Interviewer: The target is a helix-turn-helix domain-containing protein from Bacillus: MRIALKKDSVLKEMELRGWSNYDLAKRMEVSPPTVYRVFNGDRQPGNSFIAQLLKAFNSQDFCKFFIFVDVLPKGNGEEVYHESIISSE

The starting binder is a nanobody: EVQLVESGGGLVQPGGSLRLSCVGSGRTSSITSRGWYRQAPGQEPEFLARIFSEGDTLYADSVKGRFTISRDLAKSTVYLQMDYLKPEDTAVYYCNAKSFPPDRQAWGQGTQVTVSS

How does it sit?

Designer: No binder here has been made or tested; structures and outcomes alike are predictions. Numbering is sequential along each chain, with no antibody scheme. The binder's CDR2 loop lies against a target helix carrying D8, L11, K12, E15 and L16, while CDR3 reaches target E15, N21 and Y36.

Interviewer: Does binding get worse or better with F to L at position 100 and P to Q at 101?

Designer: Better, the predictions say. L100 keeps phenylalanine's contacts with target N21 and Y36, adding F39 and a backbone hydrogen bond to N21. Q101 still meets target Y36, reaches P32 and hydrogen-bonds to N21, as proline's side chain cannot. These gains may outweigh binder D103's reduced contact with N21. This becomes the reference, the design the next changes build on.

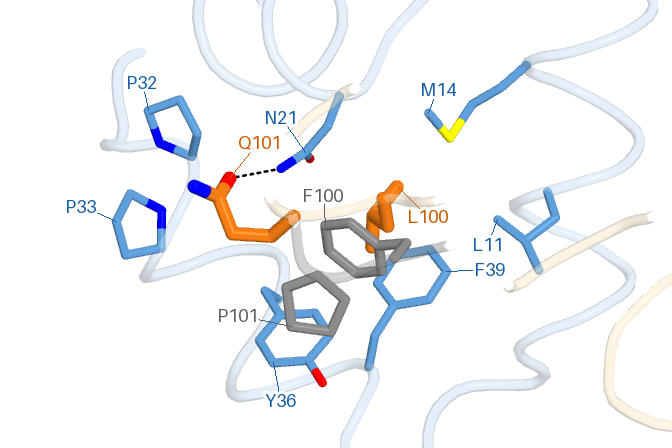
F to L at 100 and P to Q at 101, old side chains gray and new orange, with target N21, P32, Y36 and F39 in blue. Only one of the repeated predictions is pictured each time, with dashes for its possible hydrogen bonds; the text goes by what most predictions agree on, which may be fewer bonds.

Interviewer: What would you anticipate from S to H at position 53 and E to N at 54?

Designer: A steep decline in predicted binding. H53 loses serine's hydrogen bonds to target D8, and binder G55 and D56 lose theirs too. N54 removes a negative charge beside D8, which apparently cannot compensate.

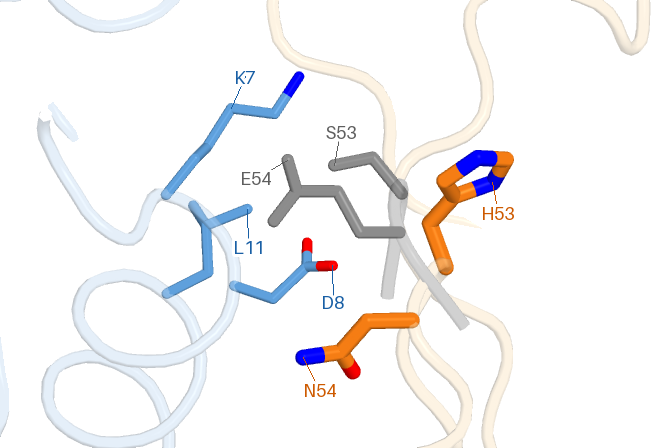
S to H at 53 and E to N at 54, near target K7, D8 and L11.

Interviewer: Should I worry about G to L at position 55 with T to V at 57?

Designer: Yes, binding is predicted to worsen greatly. Their backbone hydrogen bonds to target D8 and K12 vanish, both new residues only graze K12, and the binder shifts, bringing its I31 and R34 against target E89.

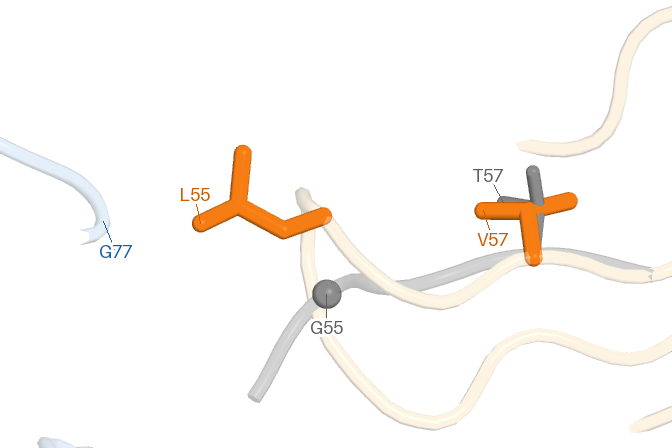
G to L at 55 and T to V at 57, with the old binder laid onto the new pose and target G77 drawn.

Interviewer: Do S to A at position 53 and L to V at 58 strengthen or weaken the complex?

Designer: They weaken the modelled complex sharply, leaving no reliable placement. Alanine lacks the hydroxyl that bonds to target D8, and valine may be too short to cover target K12, E15 and L16.

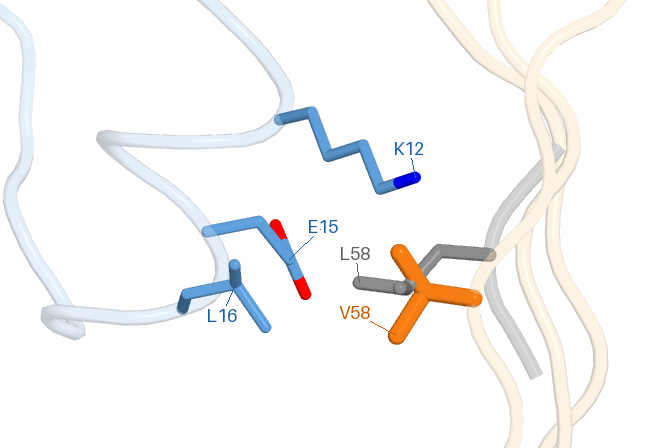
L to V at 58, beside target K12, E15 and L16.

Interviewer: Is the binder improved by E to S at position 54 and L to R at 100?

Designer: It appears not; predicted binding is far worse, and the pose is uncertain. Serine may forfeit glutamate's packing on target K7 and D8, while arginine brings charge where leucine meets target Y36 and F39.

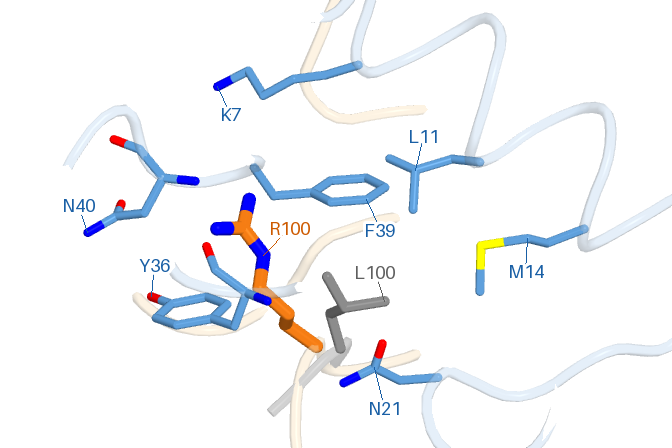
L to R at 100, laid onto the earlier pose near target N21, Y36 and F39.

Interviewer: What do S to I at position 53 and G to S at 55 do to affinity?

Designer: They raise predicted affinity. I53 trades serine's side-chain hydrogen bond to target D8 for packing on L11 and F39, and binder T32 now reaches F39 too. Both changed positions keep their backbone bonds to D8. Covering that hydrophobic patch plausibly helps, though neither change is isolated. This is the new reference.

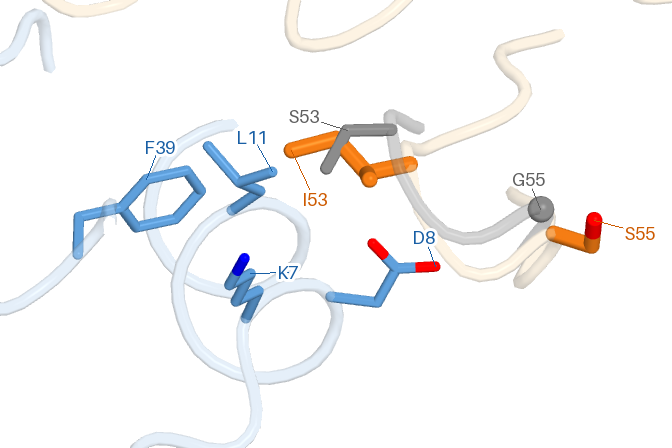
S to I at 53 and G to S at 55, near target D8, L11 and F39.

Interviewer: Is binding better or worse with S to G at position 55 and L to P at 58?

Designer: Much worse, by prediction, with no dependable pose. Glycine at 55 bonds to target D8 in earlier designs, so I suspect proline, which constrains the backbone and replaces leucine's broad contact with target K12, E15 and L16.

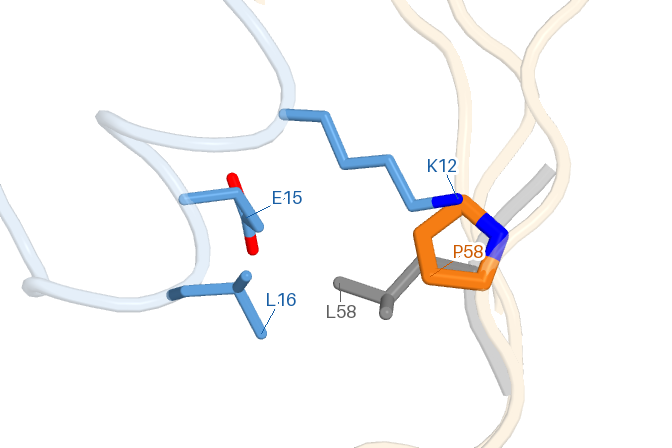
L to P at 58, laid onto the earlier pose beside target K12, E15 and L16.

Interviewer: What do you expect from a round with I to T at position 53 and T to D at 57?

Designer: A large predicted decline. The placement is unclear, but threonine offers target L11 and F39 less hydrophobic surface, and aspartate might disturb the backbone bond from 57 to target K12.

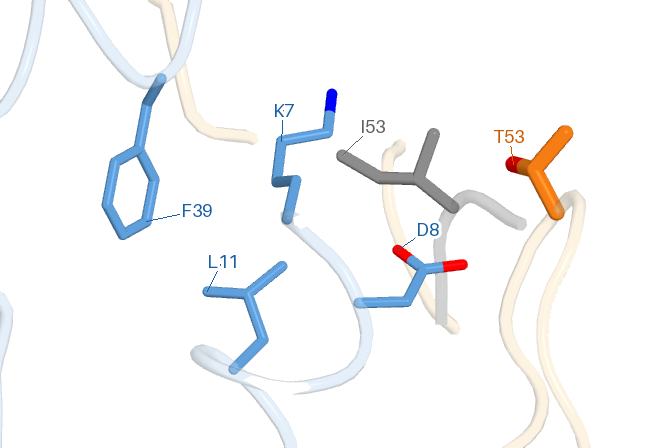
I to T at 53, near target D8, L11 and F39.

Interviewer: Is there cause for concern in T to I at position 32 and S to H at 55?

Designer: Yes, binding is predicted to worsen. I32, in CDR1, keeps target L11 but loses F39, while H55 retains the backbone bond to target D8. The cost may lie partly in CDR3, where L100 leaves target M14 and Q101 loses target P32 and its bond to N21.

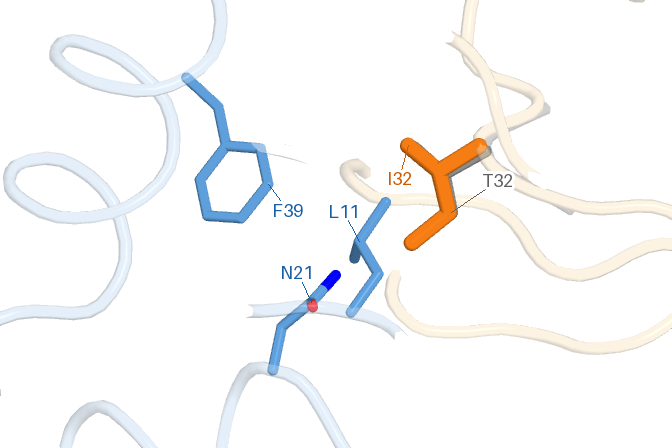
T to I at 32, near target L11, N21 and F39.

Interviewer: Do T to F at position 32 and S to K at 55 tighten or loosen the complex?

Designer: They loosen it greatly in the predictions. F32 swaps target F39 for Y36, and K55 keeps its backbone bond to target D8. CDR3 again loses contacts with target M14 and P32, and new bonds from binder D103 to target N21 and Y22 seem insufficient.

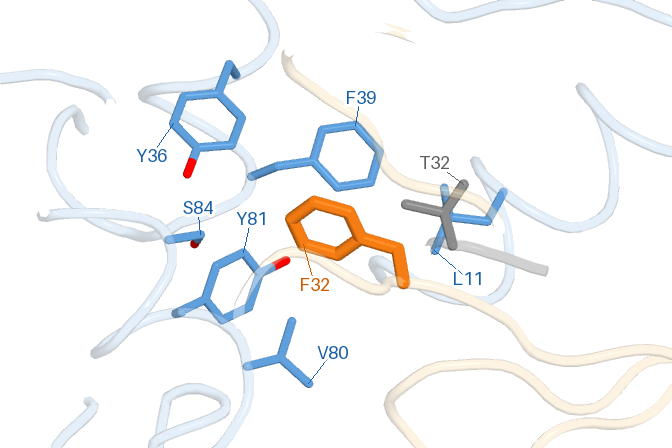
T to F at 32, near target L11, Y36 and F39.

Interviewer: Do F to A at position 52 and K to G at 98 improve the binder?

Designer: Apparently not; computed binding falls steeply, with no trustworthy pose. The pair removes both a ring spanning target D8, L11, K12 and E15 and a salt bridge to E15. Either loss could matter.

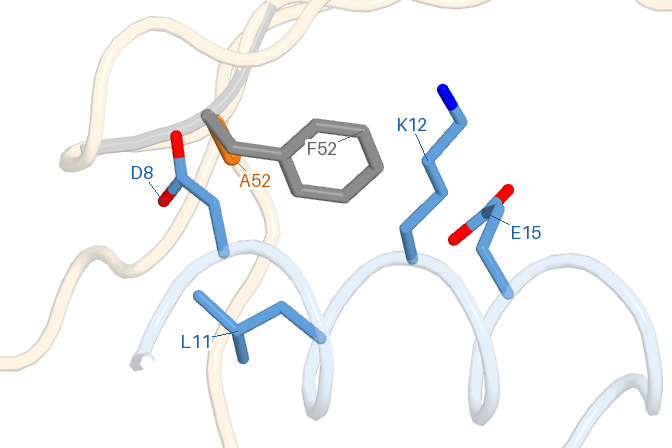
F to A at 52, laid onto the earlier pose against target D8, L11, K12 and E15.

Interviewer: How does affinity respond to F to W at position 52 and L to W at 100?

Designer: Predicted affinity drops sharply, and no convincing arrangement emerges. Tryptophan may be too bulky against the target helix at 52, or among target M14, N21, Y36 and F39 at 100.

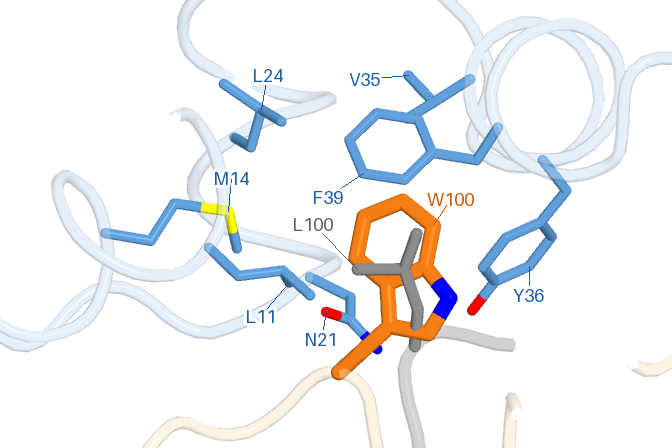
L to W at 100, among target M14, N21, Y36 and F39.

Interviewer: Worse or better with E to D at position 54 and T to Q at 57?

Designer: Binding is expected to be far worse. In the reference, E54 touches target K7 and D8, and T57's backbone bonds to target K12. Without a reliable new pose, the contacts don't explain the drop.

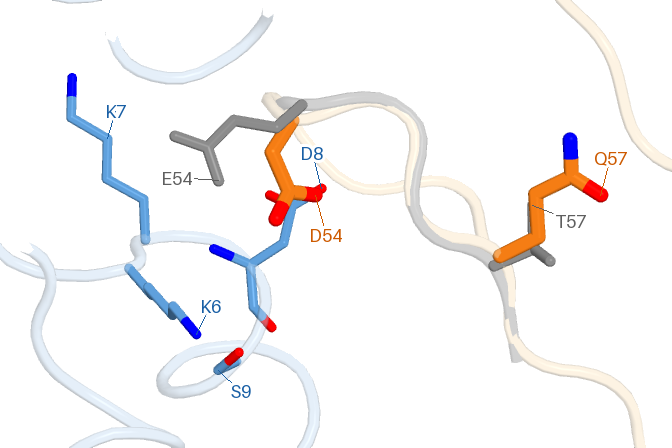
E to D at 54 and T to Q at 57, laid onto the earlier pose near target K7 and D8.

Interviewer: What would you anticipate from R to K at position 50 and D to G at 103?

Designer: A major decline in computed binding, with the pose unresolved. Lysine keeps the charge but may not reproduce arginine's salt bridge to target E15, and glycine removes the side chain lying against target S20.

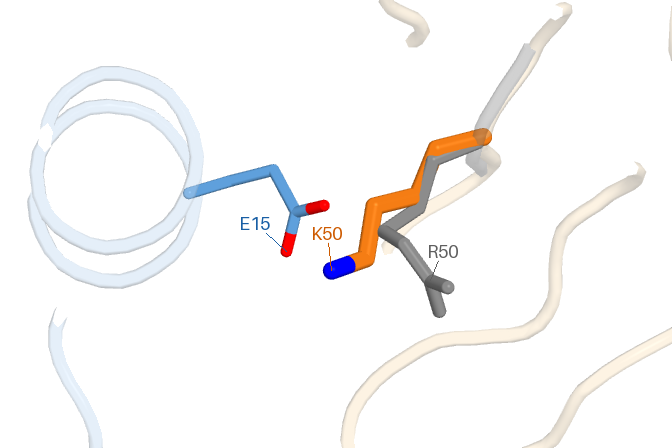
R to K at 50, laid onto the earlier pose beside target E15.

Interviewer: Need I worry about I to Q at position 53 and Q to F at 101?

Designer: Yes, predicted binding is much poorer. Q53 loses the packing on target L11 and F39. F101 gains target V35 and F39 but gives up P32 and the hydrogen bond to N21, while binder L100 leaves target Y36.

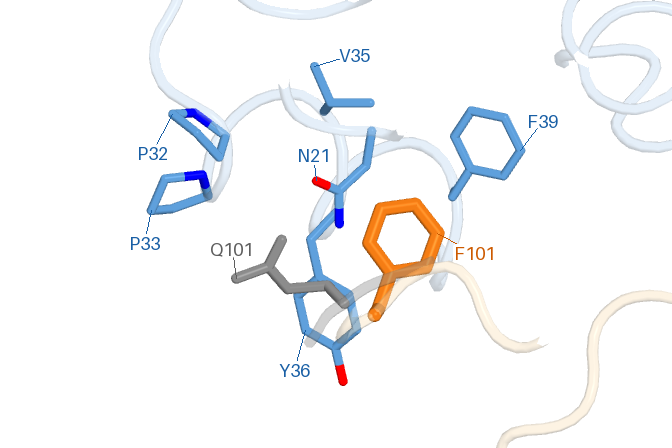
Q to F at 101, near target N21, V35, Y36 and F39.

Interviewer: Do F to Y at position 52 and I to T at 53 strengthen or weaken the complex?

Designer: They are predicted to weaken it greatly. Y52 and binder R50 both lose packing on target E15. T53 gains a hydrogen bond to target D8 but loses L11 and F39, seemingly a poor trade.

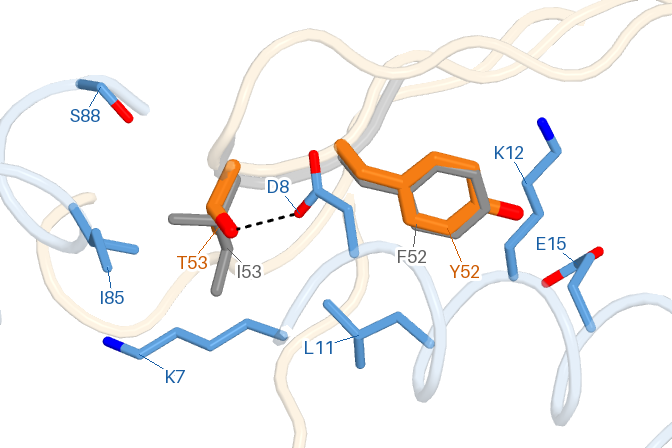
F to Y at 52 and I to T at 53, near target D8, L11, K12 and E15.

Interviewer: Is the binder improved by I to S at position 53 and L to F at 100?

Designer: It appears not; modelled binding is far worse. F100 touches more target residues, adding L11 and V35 while losing M14. But S53 loses target L11, F39 and its backbone bond to D8, and binder E54 loses its backbone bond there too. Broader CDR3 contact apparently cannot make up for a loosened CDR2.

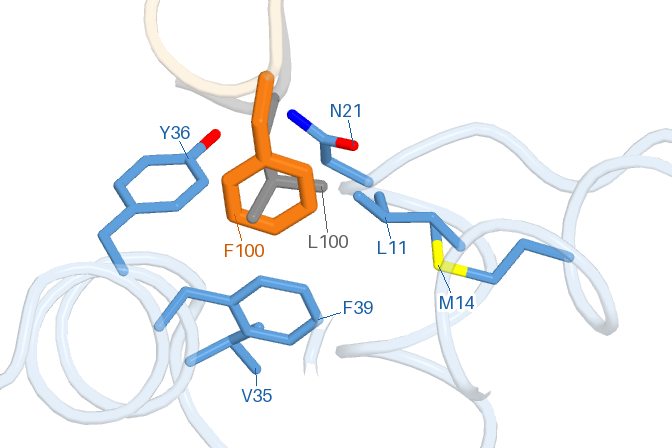
L to F at 100, near target L11, N21, V35, Y36 and F39.

Interviewer: Which design comes out best overall?

Designer: The reference from round six, carrying I53, S55, L100 and Q101: EVQLVESGGGLVQPGGSLRLSCVGSGRTSSITSRGWYRQAPGQEPEFLARIFIESDTLYADSVKGRFTISRDLAKSTVYLQMDYLKPEDTAVYYCNAKSLQPDRQAWGQGTQVTVSS

Its predicted binding is far better than the starting design's, with moderate confidence in the interface.

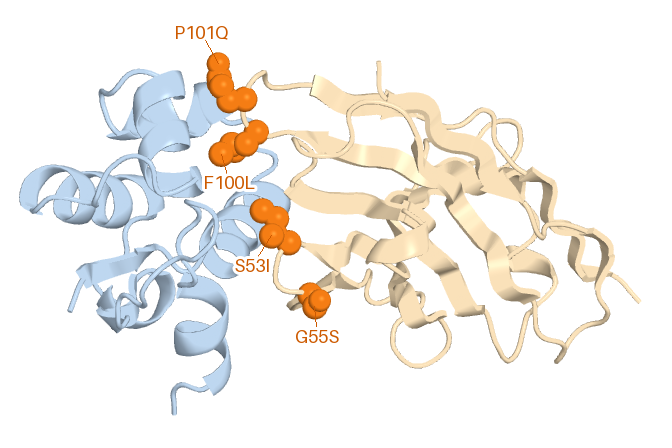
The whole final complex, target pale blue and binder pale orange, with side chains that differ from the start as orange spheres.

Interviewer: What does this target want from a binder?

Designer: The predictions favor a CDR2 backbone that hydrogen-bonds to target D8 from positions 53 through 56, and to target K12 from 57. Binder F52 and L58 supply hydrophobic cover for that helix, while I53 and the small T32 meet target L11 and F39. Opposite charges pair binder R50 and K98 with target E15, and binder D56 with target K12. In CDR3, they favor a medium-sized hydrophobic residue at 100, against target M14, Y36 and F39, and an amide at 101 for target N21.

They disfavor polar replacements for I53, bulk at 32, resizing F52, shortening L58, and charge or large rings at 100. Every change comes paired with another, so these single-position preferences remain inferences.